The target is a thioesterase domain-containing protein, or possibly one domain of it.

Target sequence: MSPSETAPPDPAALLAAMPFAARLGVELHEAAPDRTVGSLPWSPEACTAGGVLHGGALMALADSVGAVCAYLNLPQGARTSTVESKTNFLRPVTSGRVHATARPLHVGGTLVVVQTDLRDDKDRLVGQTTQTQIVLAARSGAAG

Starting nanobody, numbered sequentially along the chain: EVQLVESGGGLVQAGGSLRLSCVASGITIEDLIVAWYRQPPGNERDWVATIGVGYTFYADSVKGRFTVSRDNAKNTLYLQMNSLEPEDTATYYCWDFYDKIWGQGTLVTVSS

Predicted structure:
Amino acid sequence: MSPSETAPPDPAALLAAMPFAARLGVELHEAAPDRTVGSLPWSPEACTAGGVLHGGALMALADSVGAVCAYLNLPQGARTSTVESKTNFLRPVTSGRVHATARPLHVGGTLVVVQTDLRDDKDRLVGQTTQTQIVLAARSGAAG
Amino acid sequence: EVQLVESGGGLVQAGGSLRLSCVASGITIEDLIVAWYRQPPGNERDWVATIGVGYTFYADSVKGRFTVSRDNAKNTLYLQMNSLEPEDTATYYCWDFYDKIWGQGTLVTVSS
Repeated sequence: MSPSETAPPDPAALLAAMPFAARLGVELHEAAPDRTVGSLPWSPEACTAGGVLHGGALMALADSVGAVCAYLNLPQGARTSTVESKTNFLRPVTSGRVHATARPLHVGGTLVVVQTDLRDDKDRLVGQTTQTQIVLAARSGAAG
Repeated sequence: EVQLVESGGGLVQAGGSLRLSCVASGITIEDLIVAWYRQPPGNERDWVATIGVGYTFYADSVKGRFTVSRDNAKNTLYLQMNSLEPEDTATYYCWDFYDKIWGQGTLVTVSS
């Protein structure tokens, strides 16, 4: 056994903890406390009327990538839930993929605030989400 | 202290089956999200399967052959491995999502 092999799991494993994000088709590409990156393809099934990617799909992408970012900033054994999330939708997406990059704005004992930029394949800002995550203490029997 | 201990590894012929156990102590498994990983000799750890509350996910390479489950009374998670292939040879680990801890691993060797 090699102790040096205890690095955090790859992004695919973190996605597997979030069944809705996985079902929606979210992919995670990077997962670090200061930067978490994911993406979601445009698809006809994910559109609103007129072939534009649904705002709810963008929100789900941002929520998922932002939650991973928050999770990576939690004390060991702690959990998190979303208290508030706000998305500004700045440009329609009609093809390709949307790329989400999440970074913490604040990491405290009670709250983690994460900002996620949403960009299209031409690197244009299509939306931006800020979400507040509450830090929930480890459950009874979890902490040493 | 929270600990995970894997067991049940061994040598098995191709086509055979093996059940691995991951026993938790210091934490109740009922609400855990636990992933199984494997590390083939000389390679990086690969994700195998995840069990959460009310759901499971599997890597494409093991779908239909491997099944994860939990037994709350024994505080134990299981990885049932069927139709084993030599490519399944690896040290198998369980990983606790919330505590971010690994078990020590159990070696599975599949011979042709």

All structures and binding outcomes here were computed, and none was measured.

## Mutant 1: T28Y

In the binder's CDR1, T28Y replaced a threonine that only grazed target R139. The prediction was that introducing it would leave binding about the same. The tyrosine reached target G141 and A142, but these small loop residues probably offered too little surface to matter. The starting design remained the parent, the best design so far.

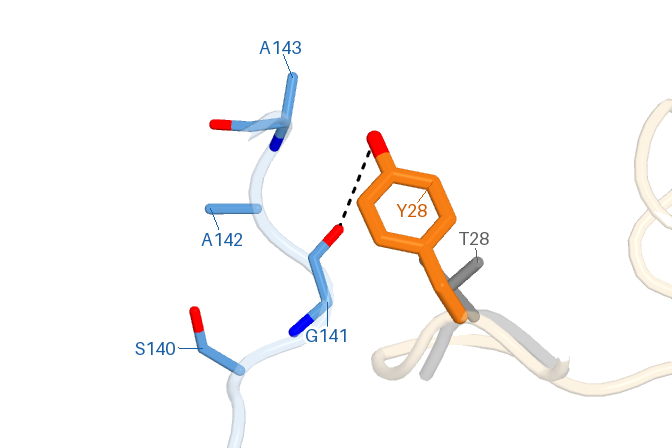
T28Y near target S140 to A143, with the old side chain gray, the new one orange and target residues blue. Throughout, dashed lines are the polar contacts of just the one model drawn; the description keeps to bonds found in a majority of the models.

## Mutant 2: F57M

F57M changed a CDR2 phenylalanine that rested on the target's helical A16, P19 and A22. By the model's reckoning, this mutant was a far stronger binder, and it became the parent.

Methionine covered the same residues, while binder Y55 gained a hydrogen bond to the backbone of target A16 and framework W47 reached target A12. A flexible nonpolar chain may have fitted this patch better than a rigid ring, letting its neighbors settle.

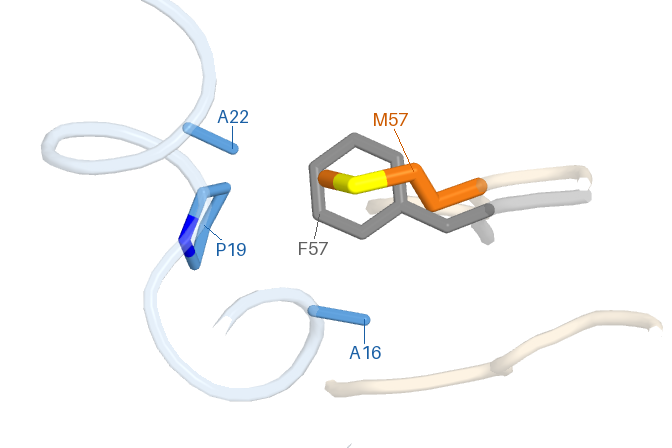
F57M beside target A16, P19 and A22.

## Mutant 3: T28Y, W95I, D99N

Binder T28 now hydrogen-bonded to target R139. In CDR3, W95 lay against target P9, and the backbone of D99 bonded to target Q76. With T28Y, W95I and D99N, the mutant was predicted to bind about as well as the parent, which was kept.

Y28 touched target G141, I95 found no lasting partner, and N99 preserved the backbone bond. The tryptophan seemed dispensable, although gains and losses could have canceled.

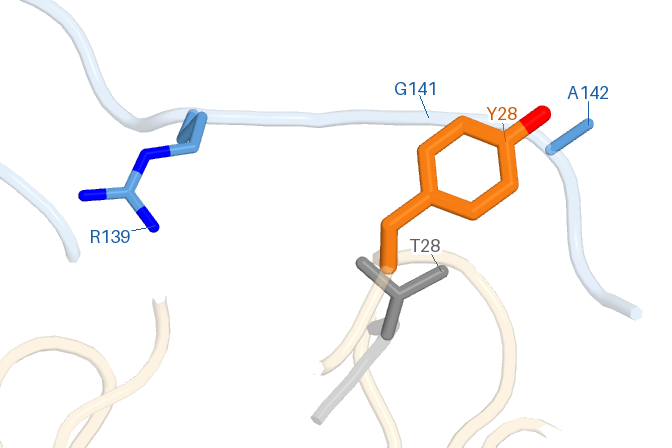
T28Y near target R139, G141 and A142.

## Mutant 4: D31K, Y55P, M57Y

These edits replaced binder D31, salt-bridged to target R79 and R139; Y55, bonded to the backbone of target A16 and A17; and M57, lying over target A16, P19 and A22. Introducing them was expected to weaken binding greatly, so the parent stayed.

The model could not place this mutant reliably. Lysine may have been repelled by the arginines, proline lacked tyrosine's hydroxyl, and position 57 again carried a ring. Any of these could have contributed.

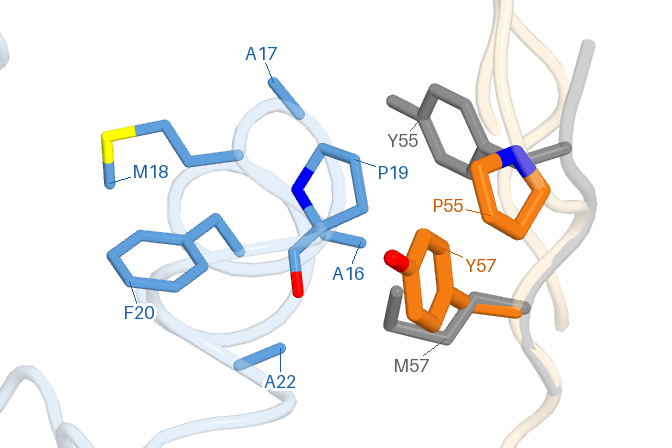
M57Y and Y55P laid onto the parent's pose, near target A16, A17, P19 and A22.

## Mutant 5: I27T, I33Y, T50I

In CDR1, I27 brushed target R139 and A143, and I33 touched target A17. In CDR2, T50 touched target A16. The model judged the I27T, I33Y, T50I mutant a far weaker binder, and it was dropped.

Y33 bonded to the backbone of target A17 and I50 spanned target A16 and A17, while T27 had no regular partner. However, binder M57 lost target A22, and binder D46 came near the like-charged target D10. The larger side chains may have crowded the helix despite adding contacts.

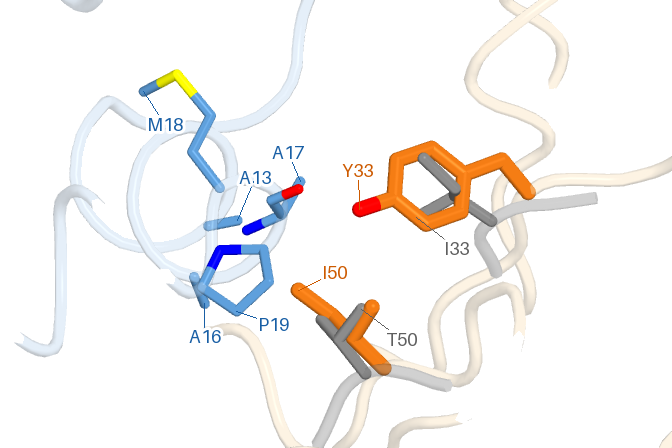
T50I and I33Y beside target A13, A16 and A17.

## Mutant 6: K100D

K100D reversed the charge of a CDR3 lysine that lay along target Y71 and hydrogen-bonded to its backbone. The mutant bound far worse in the prediction and was discarded.

D100 made only a backbone bond to target Q76. Binder F97 also lost target L14, and binder Y98 lost its backbone pairing with target G77. This single edit suggested that lysine's long chain, its positive charge or both helped to seat the whole loop.

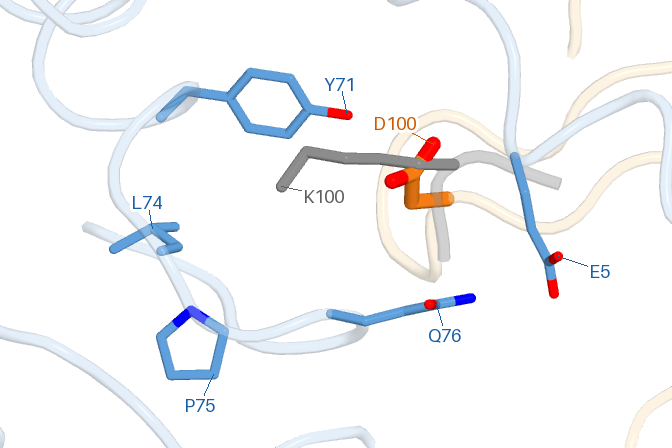
K100D near target E5, Y71, L74 and Q76.

## Mutant 7: M57K

M57K put a charge on the binder position covering target A16, P19 and A22. Binding was predicted to weaken with this edit, and methionine was retained.

Lysine touched target A16 but left P19 and A22. Since it is as flexible as methionine, flexibility alone was apparently insufficient: this patch seemed to need a nonpolar tip too.

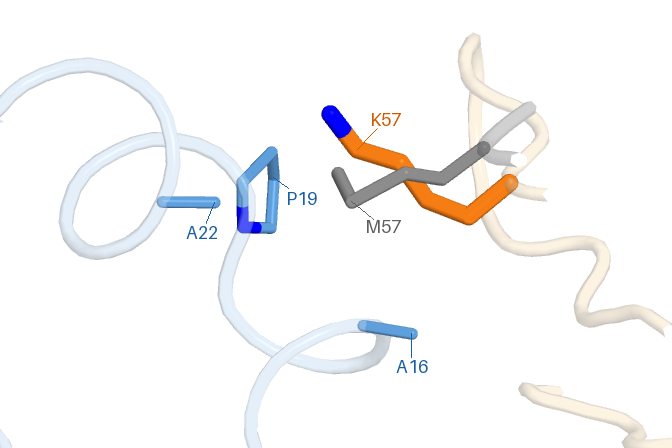
M57K beside target A16, P19 and A22.

## Mutant 8: T28Y, W95I, I101L

Binder T28 bonded to target R139, W95 leaned on target P9, and I101 in CDR3 skimmed target Q76. By the model's estimate, T28Y, W95I and I101L together made a stronger binder, which became the parent.

Y28 lay against target A142 and A143 and bonded to the A142 backbone. L101 settled against target Q76, while I95 had no stable contact. Mutant 3 shared T28Y and W95I without a predicted gain, which pointed toward I101L, but it also carried D99N, so the comparison was imperfect.

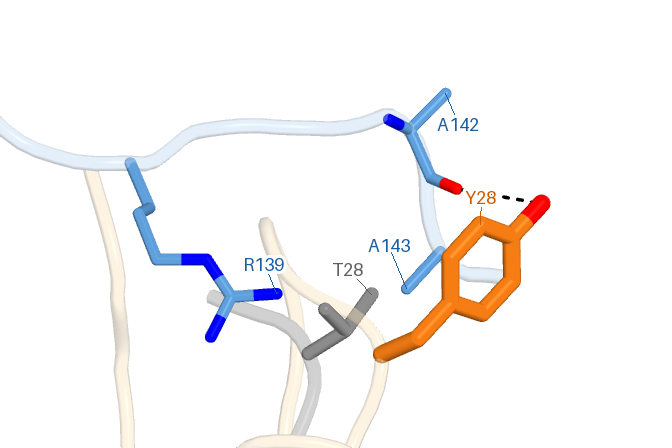
T28Y near target R139, A142 and A143.

## Mutant 9: G26D, Y28E, T50L

Binder G26 lay at the fringe of target S140, G141 and A143, Y28 held target A142 and A143, and T50 met target A16. The G26D, Y28E, T50L mutant was modeled as binding worse and was set aside.

Both new acids only grazed the target's terminal loop. L50 reached target A16 and A17, but binder Y37 lost target A13. Removing the ring or crowding the helix might have explained the decline.

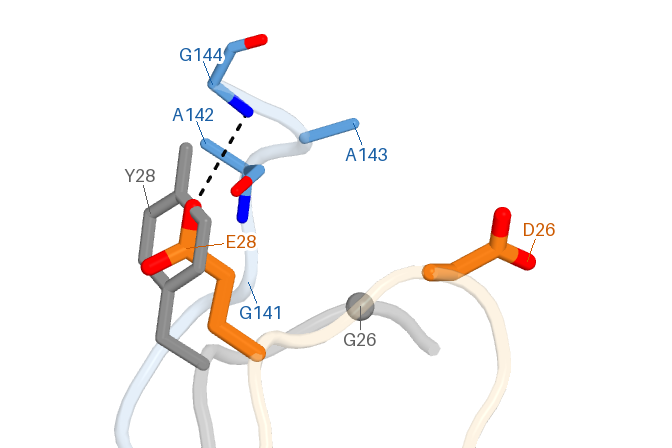
Y28E and G26D near target G141 to G144.

## Mutant 10: Y98W, D99F, K100N

In CDR3, Y98 touched target Y71 and R79 and paired with the backbone of target G77. Binder D99 bonded to target Q76, and K100 lay on target Y71. Introducing Y98W, D99F and K100N was predicted to weaken binding sharply, so the parent stood.

No trustworthy complex emerged. Losing the lysine echoed mutant 6, but the added bulk could also have disturbed the loop's backbone bonds.

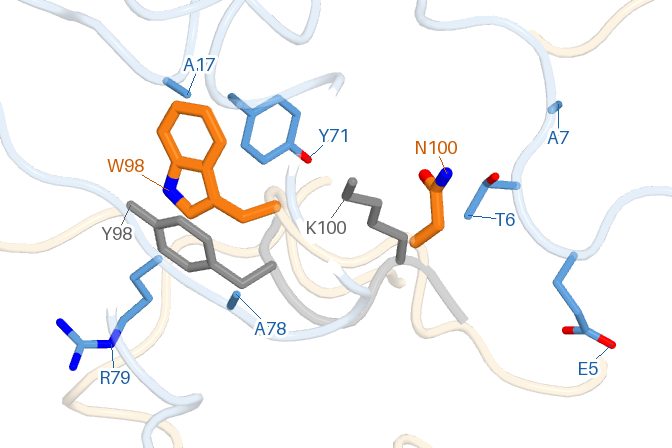
Y98W and K100N laid onto the parent's pose, near target E5, A7, Y71 and R79.

## Mutant 11: I29V, T50V, D99N

Binder I29 in CDR1 had no persistent target partner, T50 touched target A16, and D99 bonded through its backbone to target Q76. The model rated the I29V, T50V, D99N mutant a stronger binder, and it became the parent.

V29 still made no lasting contact, and N99 kept the backbone bond. V50 covered target A16 and A17, and framework Y37 gained hydrogen bonds to the side chain and backbone of target D10. Valine is threonine's size but wholly nonpolar, so it plausibly suited the alanines without crowding them, though no edit was isolated.

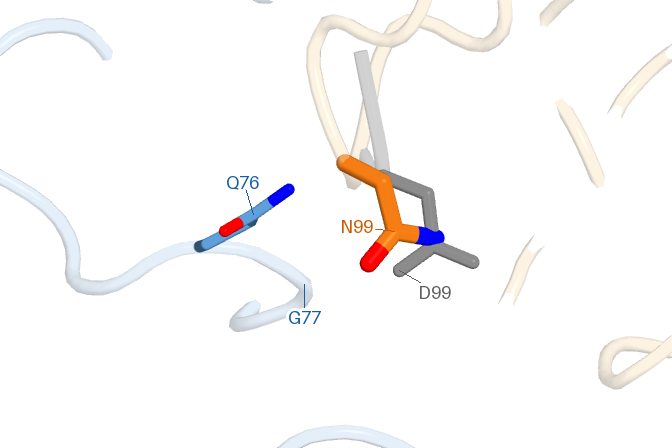
D99N beside target Q76 and G77.

## Mutant 12: I27E, L32F, I95L

Binder I27 brushed target G141 and A142, L32 in CDR1 had no regular target contact, and I95 now touched target P9. With I27E, L32F and I95L, the mutant was expected to bind about as well, and the parent was kept.

Neither E27 nor F32 engaged the target, and L95 still met target P9. These positions appeared tolerant, probably because the edits were peripheral or conservative.

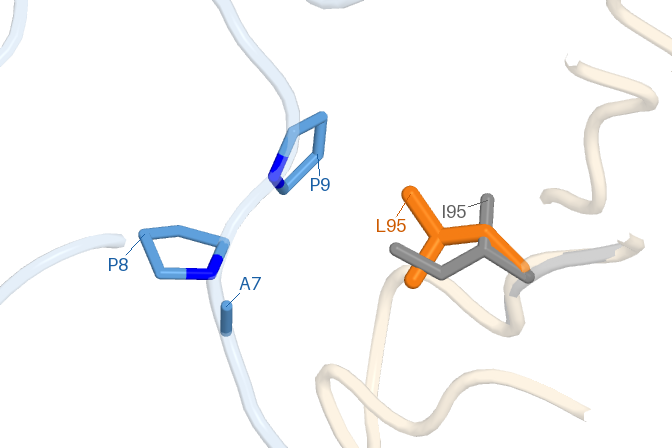
I95L beside target A7, P8 and P9.

## Mutant 13: D31P, Y55R, F97Y

Binder D31 now only grazed target R79 and R139, while Y55 lay on target A17 and P19 and bonded to the A17 backbone. In CDR3, F97 nestled among target P9, A13, L14 and A17, with a backbone bond to target Y71. Introducing D31P, Y55R and F97Y was predicted to weaken binding greatly, and the mutant was dropped.

Its placement was too uncertain to read contacts from. A charge at 55 or a hydroxyl at 97 may have suited these nonpolar surfaces poorly, and proline could have distorted CDR1.

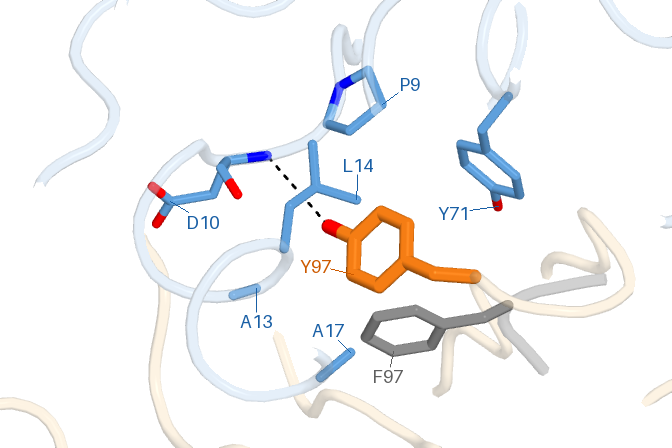
F97Y among target P9, A13, L14, A17 and Y71.

## Mutant 14: Y28F, I33F, Y98F

Binder Y28 rested on target G141 and A142, I33 skimmed target A17, and Y98 touched target R79 and paired with the backbone of target G77. By the model's reckoning, Y28F, I33F and Y98F gave a far weaker binder, so the parent stayed.

The binder shifted position. F28 spread along target R139 to A142, F33 met target Y71, and F98 moved onto target L14, V68, Y71 and L72. Binder Y37 lost target D10, and framework R45 lost its salt bridge with target E5. The new nonpolar rings may have favored a different seating at the expense of these polar contacts.

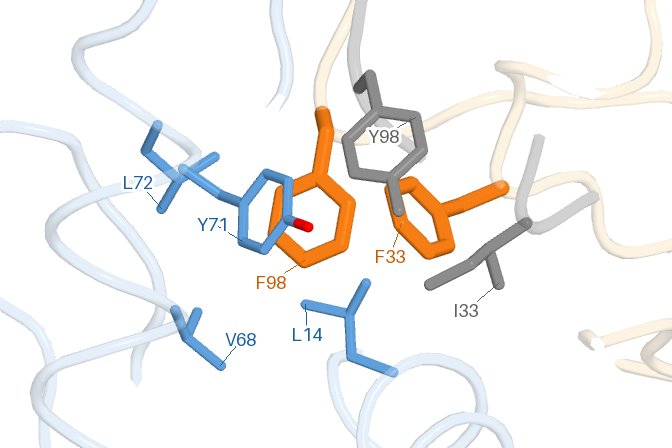
Y98F and I33F near target L14, V68, Y71 and L72, with the parent laid onto the new pose.

## Mutant 15: V50I, F97L, N99V

Binder V50 covered target A16 and A17, F97 contacted target P9, A13, L14 and A17, and the backbone of N99 bonded to target Q76. The V50I, F97L, N99V mutant was computed to bind far worse and was not kept.

I50 moved toward target A13 and A16, L97 retained only target A13, and V99 lost the backbone bond. Leucine probably could not fill the ring's space, although the other edits may have shared the cost.

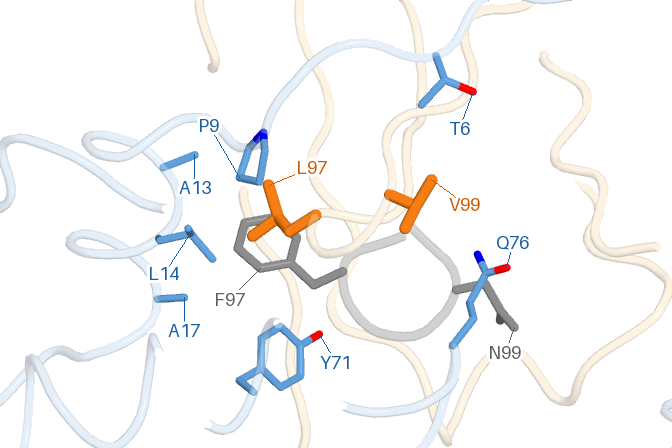
F97L and N99V near target P9, A13, L14, A17, Y71 and Q76.

## The final design

Mutant 11 was the best overall, carrying T28Y, I29V, T50V, F57M, W95I, D99N and I101L. It was predicted to bind far better than the start, with a confidently modeled interface.

Final sequence: EVQLVESGGGLVQAGGSLRLSCVASGIYVEDLIVAWYRQPPGNERDWVAVIGVGYTMYADSVKGRFTVSRDNAKNTLYLQMNSLEPEDTATYYCIDFYNKLWGQGTLVTVSS

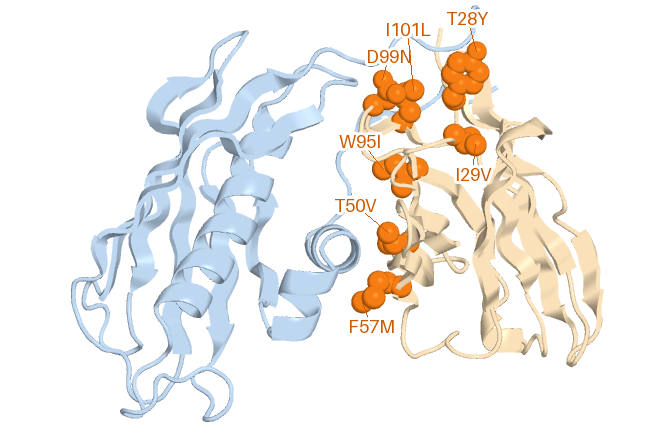
The final complex, with the target pale blue, the binder pale orange and the changed side chains as orange spheres.

The predictions favored closely fitting nonpolar side chains against the target's alanine-rich helical surface, supplied by binder W47, V50, Y55, M57 and F97. At 57, single edits showed methionine preferred over both phenylalanine and lysine. At 50, valine accompanied a predicted gain, while the larger leucine and isoleucine appeared only in poorer mutants.

In CDR3, the predictions favored keeping F97 against the helix, Y98 paired with target G77, aspartate or asparagine at 99 bonded to target Q76, and K100 along target Y71. Leucine at 101 may have helped. In the framework, binder Y37 bonded to target D10, R45 formed a salt bridge with target E5, and W102 paired with that residue's backbone, though none of these was edited. Binder positions 27, 32 and 95 appeared more forgiving.

The clearest things to avoid were lysine at 57 and aspartate at 100. Aromatic rings at 33 and replacements of Y55, F97 or Y98 also accompanied large predicted losses, but only in combination with other edits.